# Side-chain replacements in a minibinder against ribosomal protein bS18 acetyltransferase

A phenylalanine on a β-strand, offering both its ring and its backbone to a partner, marks the site studied here. It belongs to the [ribosomal protein bS18]-alanine N-acetyltransferase of Gammaproteobacteria, the target of a 91-residue minibinder. All structures and outcomes are computed, reflecting the predicted quality of the interface without support from experiment.

Target sequence: MMKISTLKQSDLATAYLIEKLSHDFPWTERVFYGNQGEKYHNLKISVNNQIIGYAITQCVLDEATLFNIALHPDYQGKGYGRLLLEELIKELIKKGILTLWLEVRESNASALHLYDKLGFHQVTVRKDYYPAKKGREDALVLALTLFSDE

Starting binder sequence: MSNNSNGDNGLGVHFENTEYPAKWLKFRVEHRIEELKEKYAKYGVEKELEGFEEKVKEIDKEEDFDKKKEKFIELFKEVRAFERELKKKYG

Predicted starting complex, target first:
């Protein structure tokens, strides 16, 4: 049974294993544990009471930034990432967040397609932001408007 | 509907790990200042906006990334408060 809920302190050791499996350049343990607490809206996704992924989101005033989202490799390509994102968006709307920001590698066509379908638009590019096999790669800065002021 | 990912998690959001919350917040502050410059330039607010830019430079010198992050959060709140004042006065 799939469930989305708050990522708790007791979950972090298991979530960090997913971080190491899911990213070529994982966060250090210190950084992973340091992006928790009151200023964050961090979610986990679980299947049969096992954590399979998470989203790390910082909130400042009426803006949120998704810093990190990951799924365990065995659960990728099955629609769980979209479900986690959709629940995050619903919860941010309830918190009064007006804009959700994220960055994604310019080469990640599947992620760009997903975010375009969810309504994100490109705001700018940060040159040479992400490490790559040879040198560095640009990041695309995307934003989703959650509410209209009209 | 998800695309196949050849070993990538398919979601693609992973900020660079070491200094990034502070670097991201610096970018957000700078970007909001630029938006205010564009929208309100003709109302004589250049001094206040330049003041925020000087604060960005001061905060950027902070060597403790947790302190730098917190200082940028507070500066962002100041910029947004100024924006609310401008919106009240000028639309």
């Amino acid at each position: 049974m799939m469930k989305i809920s708050t990522l708790k302190q007791s979950d972090l050791a298991t979530a960090y294993l997913i971080e190491k499996l899911s990213h070529d350049f994982p966060w250090t343990e210190r950084v992973f544990y340091g992006n928790q607490g009151e200023k964050y809206h961090n979610l986990k996704i679980s299947v049969n009471n096992q954590i399979i992924g998470y989203a790390i989101t910082q909130c400042v005033l009426d803006e949120a930034t998704l810093f990190n989202i990951a799924l365990h490799p065995d659960y990728q390509g099955k629609g769980y990432g979209r479900l986690l994102l959709e629940e995050l968006i619903k919860e941010l709307i309830k918190k009064g967040i007006l804009t959700l920001w994220l960055e994604v590698r310019e080469s990640n066509a599947s992620a760009l397609h997903l975010y375009d379908k969810l309504g994100f638009h490109q705001v700018t590019v940060r040159k040479d932001y992400y490490p790559a096999k040879k040198g560095r790669e640009d990041a695309l800065v995307l934003a989703l408007t959650l509410f209209s002021d009209e | 509907m998800s695309n196949n990912s050849n070993g990538d998690n398919g979601l693609g959001v992973h900020f660079e790990n070491t200094e990034y919350p502070a670097k991201w917040l610096k970018f957000r502050v700078e970007h909001r200042i630029e938006e205010l410059k564009e929208k309100y330039a003709k109302y004589g607010v250049e001094k206040e906006l330049e003041g925020f830019e000087e604060k960005v430079k001061e905060i950027d010198k902070e060597e403790d990334f947790d302190k730098k992050k917190e200082k940028f959060i507070e500066l962002f709140k100041e910029v947004r408060a100024f924006e609310r004042e401008l919106k009240k006065k000028y639309g």

In the starting design, an extended binder loop pairs its backbone with target Phe67 and Ile69. The binder's first helix crosses the target strands bearing Thr65, Trp101 and Val141, while its third helix lies against target Val60 and Leu61. Each mutant is made from the running best, initially this design, and compared with it.

1. Phe15Trp performs about as well in silico as the starting design and is not kept. Both rings at this loop position touch target Phe67. The larger indole also reaches target Trp27, but contacts with Thr65 and Glu103 and the backbone pairing with Phe67 are lost, so gains and losses may cancel.

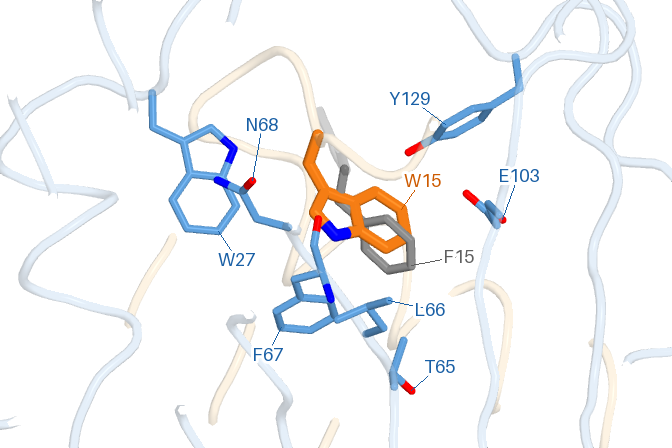
Phe15Trp, with the old side chain in gray, the new in orange, and target residues including Trp27, Thr65, Phe67 and Glu103 in blue. Throughout, dashed lines are the polar contacts of just the one model drawn; the discussion ignores those that don't recur across predictions.

2. Arg80Asp makes no appreciable difference, and arginine stays. In the third helix, aspartate preserves the contact with target Leu61 but gives up the salt bridge to Asp62, suggesting that this ion pair contributes little by itself.

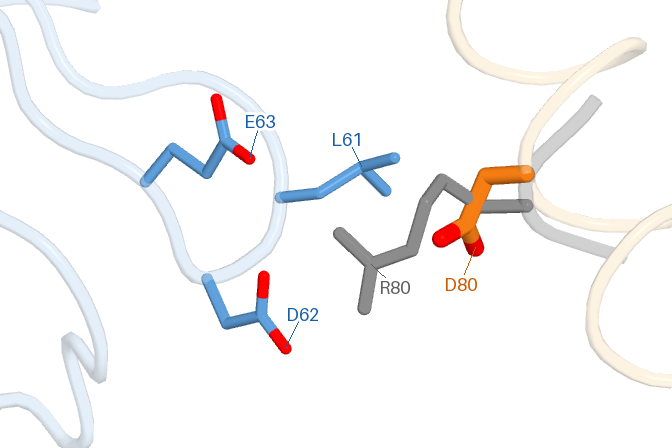
Arg80Asp beside target Leu61, Asp62 and Glu63.

3. Arg32Leu outperforms the starting design in silico and becomes the running best. The arginine, in the first helix, forms a salt bridge with target Glu63, whereas leucine has no persistent partner on the target. The contacts do not explain the gain, which might arise within the binder itself.

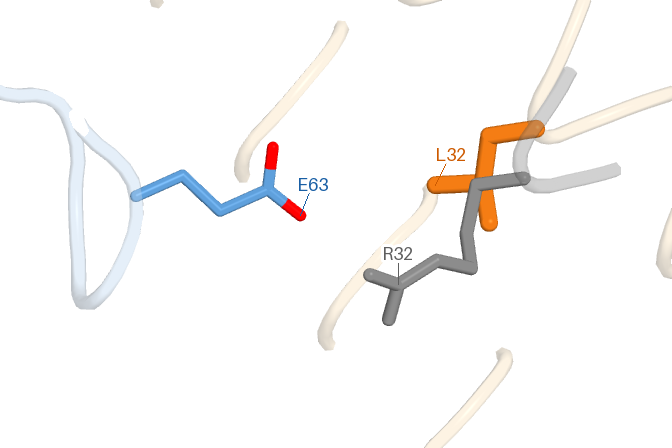
Arg32Leu shown with target Glu63.

4. With Asn6Gln, the mutant is level with the running best and is set aside. Asparagine at this early loop position rests against target Ser110, while the longer glutamine only grazes Asp24. Neither contact appears to matter much.

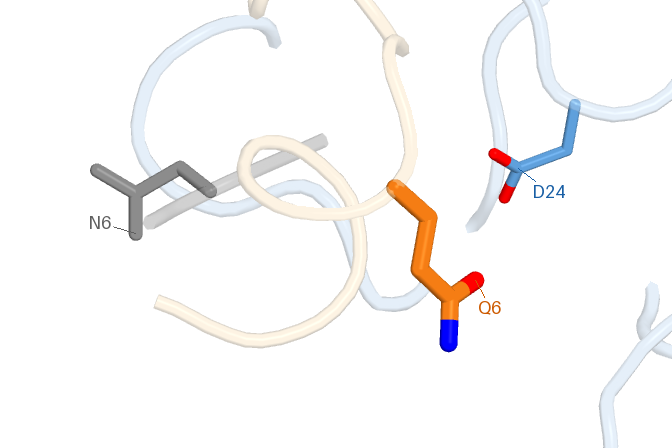
Asn6Gln near target Asp24, with the old binder superimposed on the new pose.

5. Asn9Leu leaves performance essentially unchanged and is not adopted. The loop residue exchanges contact with target Gln76 for a faint approach to Ser110, and binder Phe15 loses touch with target Thr65. The added hydrophobic group seems to find no pocket to fill.

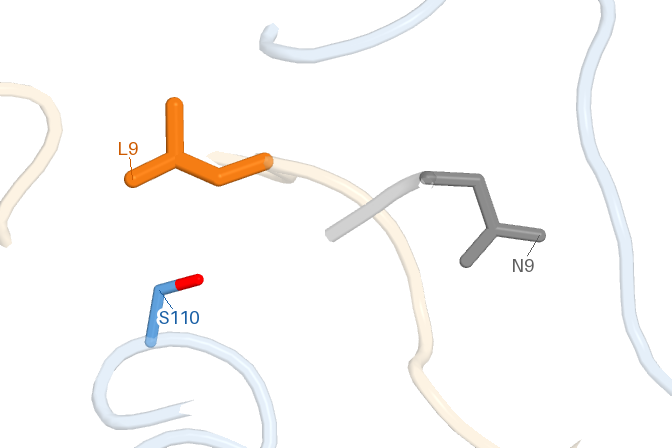
Asn9Leu near target Ser110, with the old binder overlaid on the new pose.

6. Phe15Met+Glu16Arg+Pro21Leu outperforms the running best in silico, and all three replacements are carried forward. In the loop, Met15 retains backbone hydrogen bonds to target Trp27 and Phe67 and contact with Phe67 and Glu103, though not Thr65. Binder Arg16 adds target Tyr130 to the existing Pro131 contact, despite approaching the positive charge of target Arg105. In the first helix, Leu21 meets target Phe67 as proline does.

Elsewhere, binder Tyr20 gains a hydrogen bond to the backbone of target Tyr129 and contact with Tyr130, binder Lys23 gains a backbone hydrogen bond to target Arg126, and binder Trp24 leaves target Phe67. Better seating of the helix may underlie the gain, but no single replacement can be credited.

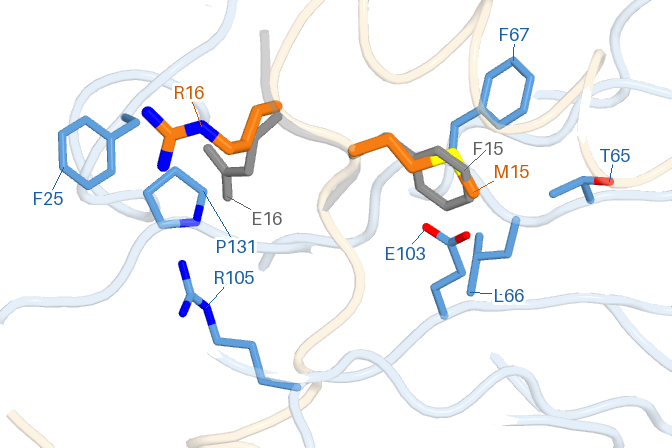
Phe15Met+Glu16Arg among target residues including Phe67, Glu103, Arg105 and Pro131.

7. Asp8Gln+Arg16Pro+Leu21Phe is on a par with the running best, which stands. Gln8 makes a backbone hydrogen bond to target Gln76, where aspartate has no lasting contact. Pro16 keeps target Tyr130 but loses Pro131 along with the charge proximity to Arg105. Phe21 extends beyond target Phe67 to Trp27, Val31 and Asn35, while binder Lys77 parts from target Val60. The broader aromatic contact brings no net benefit in this combination.

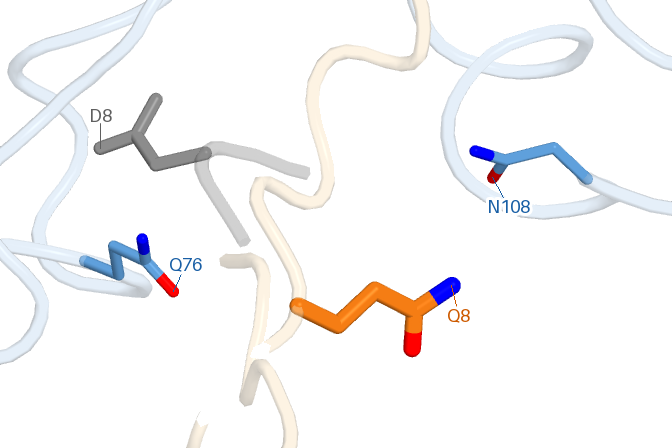
Asp8Gln with target Gln76 and Asn108, the old binder superimposed on the new pose.

8. Gly12Pro underperforms severely in silico and is rejected. The glycine lies in the loop between binder Leu11 and Val13, lightly brushing target Glu103, Val104, Asn108 and Ala111. The mutant cannot be placed reliably on the target, so its contacts are unknown. Proline adds bulk, restricts backbone angles and removes an amide hydrogen, any of which could stop the loop from following the target surface.

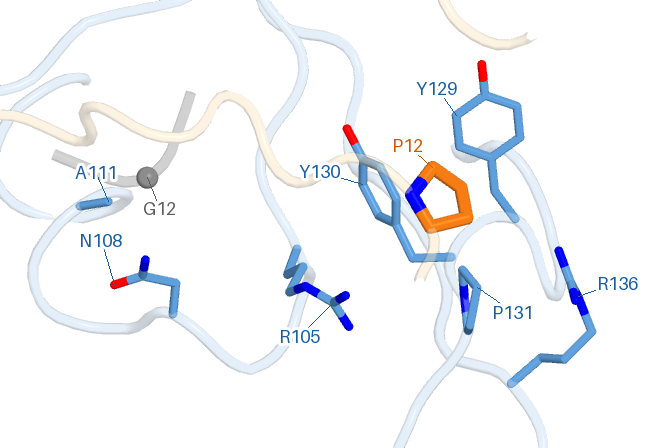
Gly12Pro laid onto the earlier design's pose, with target residues including Arg105, Asn108, Ala111 and Tyr130.

9. Arg16Pro, now alone, is neutral and is not retained. Arginine lies against target Tyr130 and Pro131, whereas proline merely skims Phe25 and Trp27. Relief of repulsion from target Arg105 may offset the lost contacts. The loop thus accepts proline here far more readily than at position 12.

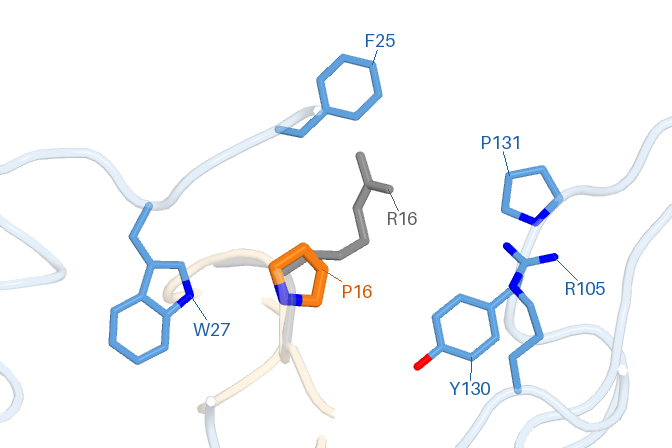
Arg16Pro with target Phe25, Trp27, Arg105, Tyr130 and Pro131.

10. Lys23Arg+Phe27Gly+Ile73Leu underperforms the running best in silico by a wide margin and is discarded. In the first helix, Phe27 covers target Thr124, Arg126 and Val141, and glycine leaves only a trace of the Arg126 contact. Binder Arg23 stays against target Tyr129 but loses the backbone hydrogen bond to Arg126 and nears the like charge of Arg136. Binder Tyr20 also loses hydrogen bonds to target Tyr129 and Arg136. In the third helix, Leu73 preserves contact with target Val60. Removing the ring in favor of a poor helix former is a plausible cause, although it is not tested separately.

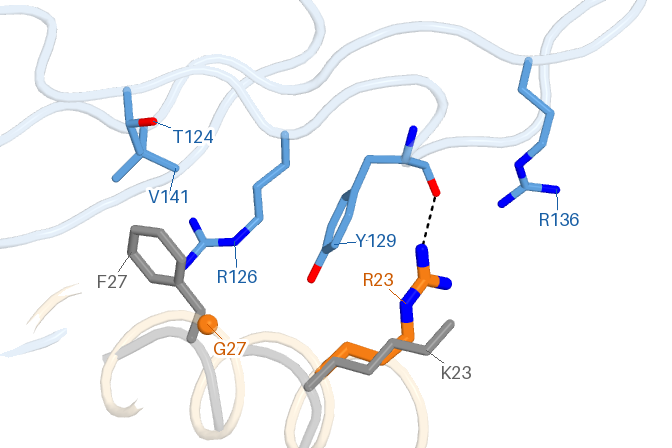
Lys23Arg+Phe27Gly facing target Thr124, Arg126, Tyr129, Arg136 and Val141.

11. Asp8Asn roughly matches the running best and is not taken further. Aspartate holds no stable contact from this loop position, and asparagine scarcely reaches target Gln76. The negative charge appears dispensable.

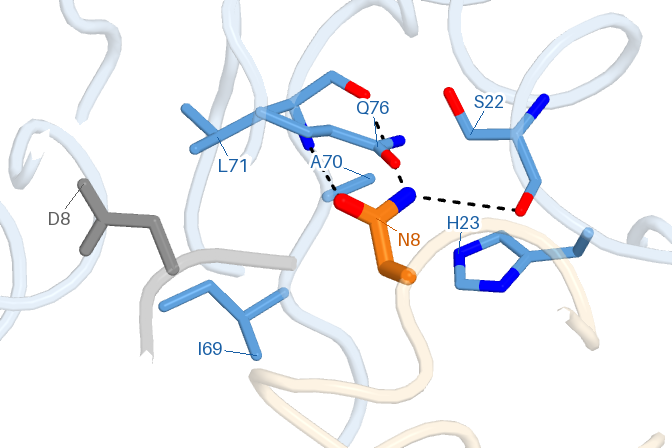
Asp8Asn with target residues including Leu71 and Gln76, the old binder overlaid on the new pose.

12. Ile73Asp+Phe76Tyr+Arg80Val greatly underperforms in silico, so the third helix remains as it is. Asp73 trades nonpolar contact with target Val60 for a hydrogen bond to Gln58. Tyr76 keeps target Val60 and hydrogen-bonds to Glu63 but leaves Leu61. Val80 still touches target Leu61, without the salt bridges to Asp62 and Glu63. Binder Arg28 also loses its salt bridge to target Glu63 and its contact with Trp101. Together, the replacements probably suit this hydrophobic, acid-edged patch poorly, although their individual shares are unresolved.

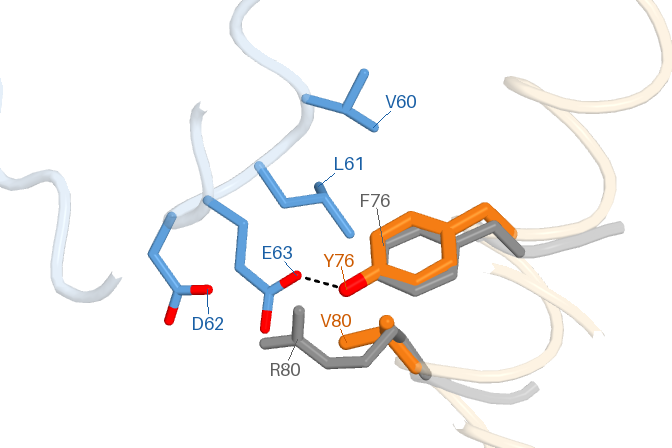
Phe76Tyr+Arg80Val beside target Val60, Leu61, Asp62 and Glu63.

13. Leu25Tyr outperforms the running best in silico and takes its place. Leucine in the first helix hardly reaches target Gln58, whereas tyrosine hydrogen-bonds to it and lies against Gln58, Val60 and Phe67. Binder Lys69 additionally gains hydrogen bonds to target Tyr40 and Gln58 and contact with Phe67. A ring with a polar tip seems well suited to this partly nonpolar, partly polar surface.

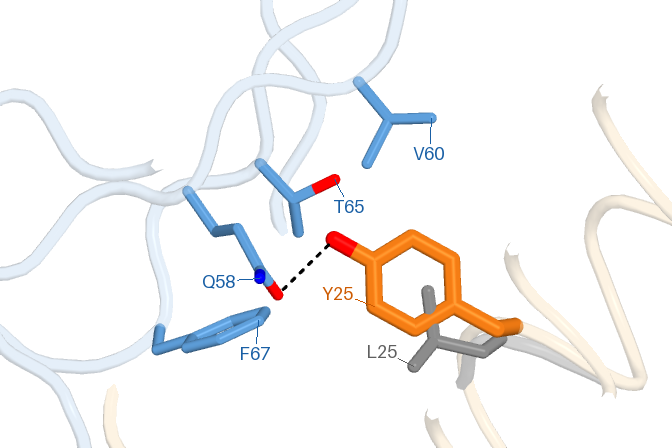
Leu25Tyr with target Gln58, Val60, Thr65 and Phe67.

14. With Trp24Gln, the mutant heavily underperforms in silico and is dropped. The tryptophan of the first helix hydrogen-bonds to target Thr65 and spans Thr65, Trp101, Glu103 and Val141, of which glutamine retains only Glu103. Binder Arg28 picks up a hydrogen bond to target Thr65, but binder Lys69 loses those to target Tyr40 and Gln58. A flexible amide apparently cannot stand in for a broad ring on these strands.

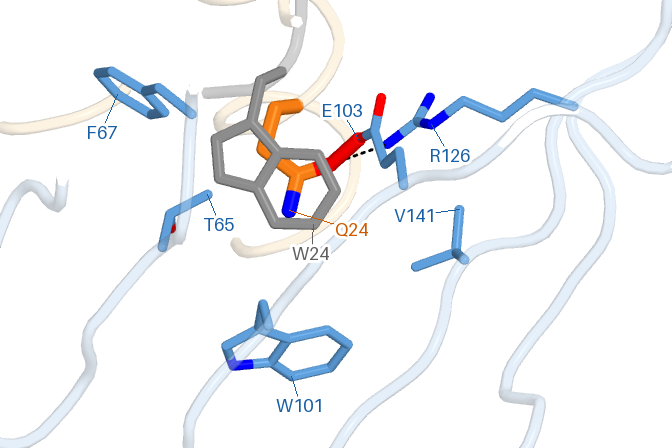
Trp24Gln against target residues including Thr65, Trp101, Glu103 and Val141.

15. Ser2Leu+Leu11Phe+Met15Pro underperforms in silico and is not kept. The pose shifts, and Leu2 finds target Leu114 where serine has no regular partner. Phe11 stays on target Ile69 but exchanges Leu71 and Gly81 for Ala111 and Tyr115, losing the backbone hydrogen bond to the latter. Pro15 loses the backbone bonds to target Trp27 and Phe67, and binder Val13 no longer pairs with target Ile69. Proline's inability to donate a backbone hydrogen bond could contribute, as could displacement by the other new side chains.

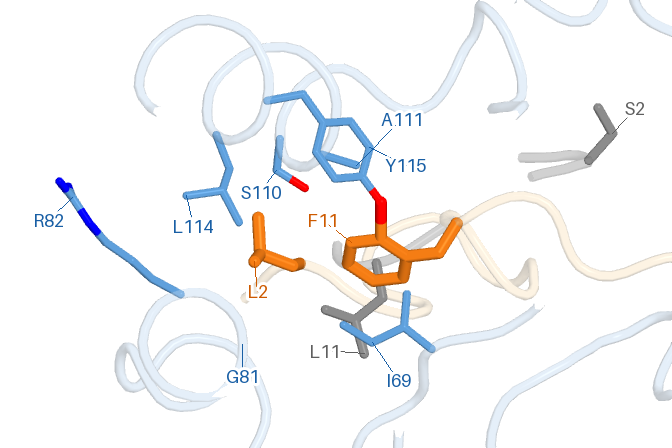
Ser2Leu+Leu11Phe with target residues including Ile69, Ala111, Leu114 and Tyr115, the old binder superimposed on the new pose.

16. Asn6Leu+Met15Gln+Lys23Arg underperforms the running best in silico and is set aside. In a shifted pose, the previously unengaged position 6 meets target Ile69 and Ala111, while binder Leu11 loses target Ile69, Leu71 and Gly81. Gln15 sustains none of methionine's contacts, and Arg23 only grazes target Arg126 and Tyr129, both of which lysine engages. The new leucine may compete for the site of binder Leu11, but the replacements cannot be separated.

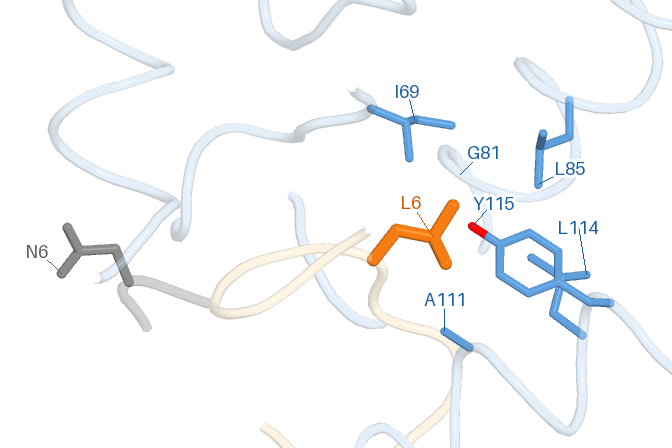
Asn6Leu with target residues including Ile69, Gly81 and Ala111, the old binder overlaid on the new pose.

17. Trp24Phe performs comparably to the running best, and tryptophan stays. Phenylalanine keeps contact with target Thr65, Trp101 and Glu103 but lacks the Val141 contact and the hydrogen bond to Thr65. Binder Phe27 now also touches target Trp101. Set beside Trp24Gln, this suggests that aromatic coverage matters more here than hydrogen bonding.

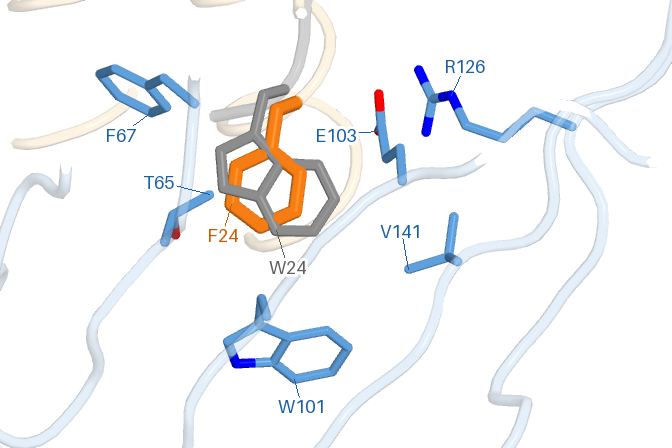
Trp24Phe against target residues including Thr65, Trp101, Glu103 and Val141.

The best design overall is mutant 13, which carries Phe15Met+Glu16Arg+Pro21Leu+Leu25Tyr+Arg32Leu. It far outperforms the starting design in silico, and its interface is predicted with confidence.

Final binder sequence: MSNNSNGDNGLGVHMRNTEYLAKWYKFRVEHLIEELKEKYAKYGVEKELEGFEEKVKEIDKEEDFDKKKEKFIELFKEVRAFERELKKKYG

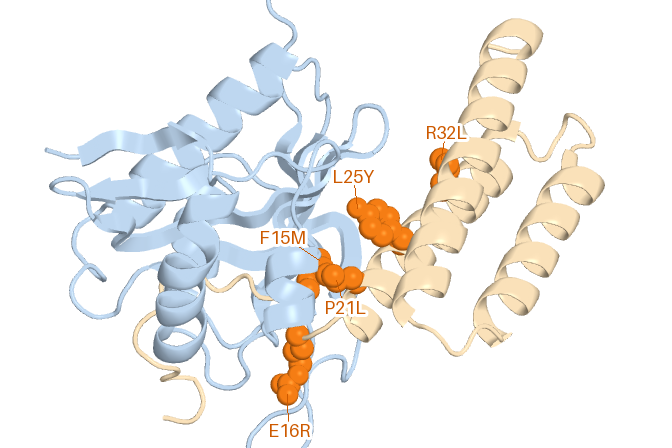
The whole final complex, with the target in pale blue, the binder in pale orange and side chains that differ from the start as orange spheres.

The predictions favor a binder whose loop pairs with the backbone of target Ile69 and Phe67 through positions 13 and 15. Nonpolar side chains suit this loop: leucine at 11, valine at 13, and methionine or an aromatic residue at 15, with glycine kept at 12. On the first helix, the favored arrangement is an aromatic ring at 24 over target Thr65 and Trp101, tyrosine at 25 toward target Gln58, and probably phenylalanine at 27 against target Val141. Leucine is preferred to arginine at binder position 32, for reasons the interface does not reveal. On the third helix, evidence from combined replacements points to hydrophobic residues at 73 and 76, facing the target's Val60 and Leu61 patch.

Binder positions 6, 8, 9, 16 and 80 tolerate the single replacements tried. The predictions disfavor proline at 12, glutamine at 24, and combinations that dislodge the loop, strip the ring from 27 or make the contact face of the third helix more acidic.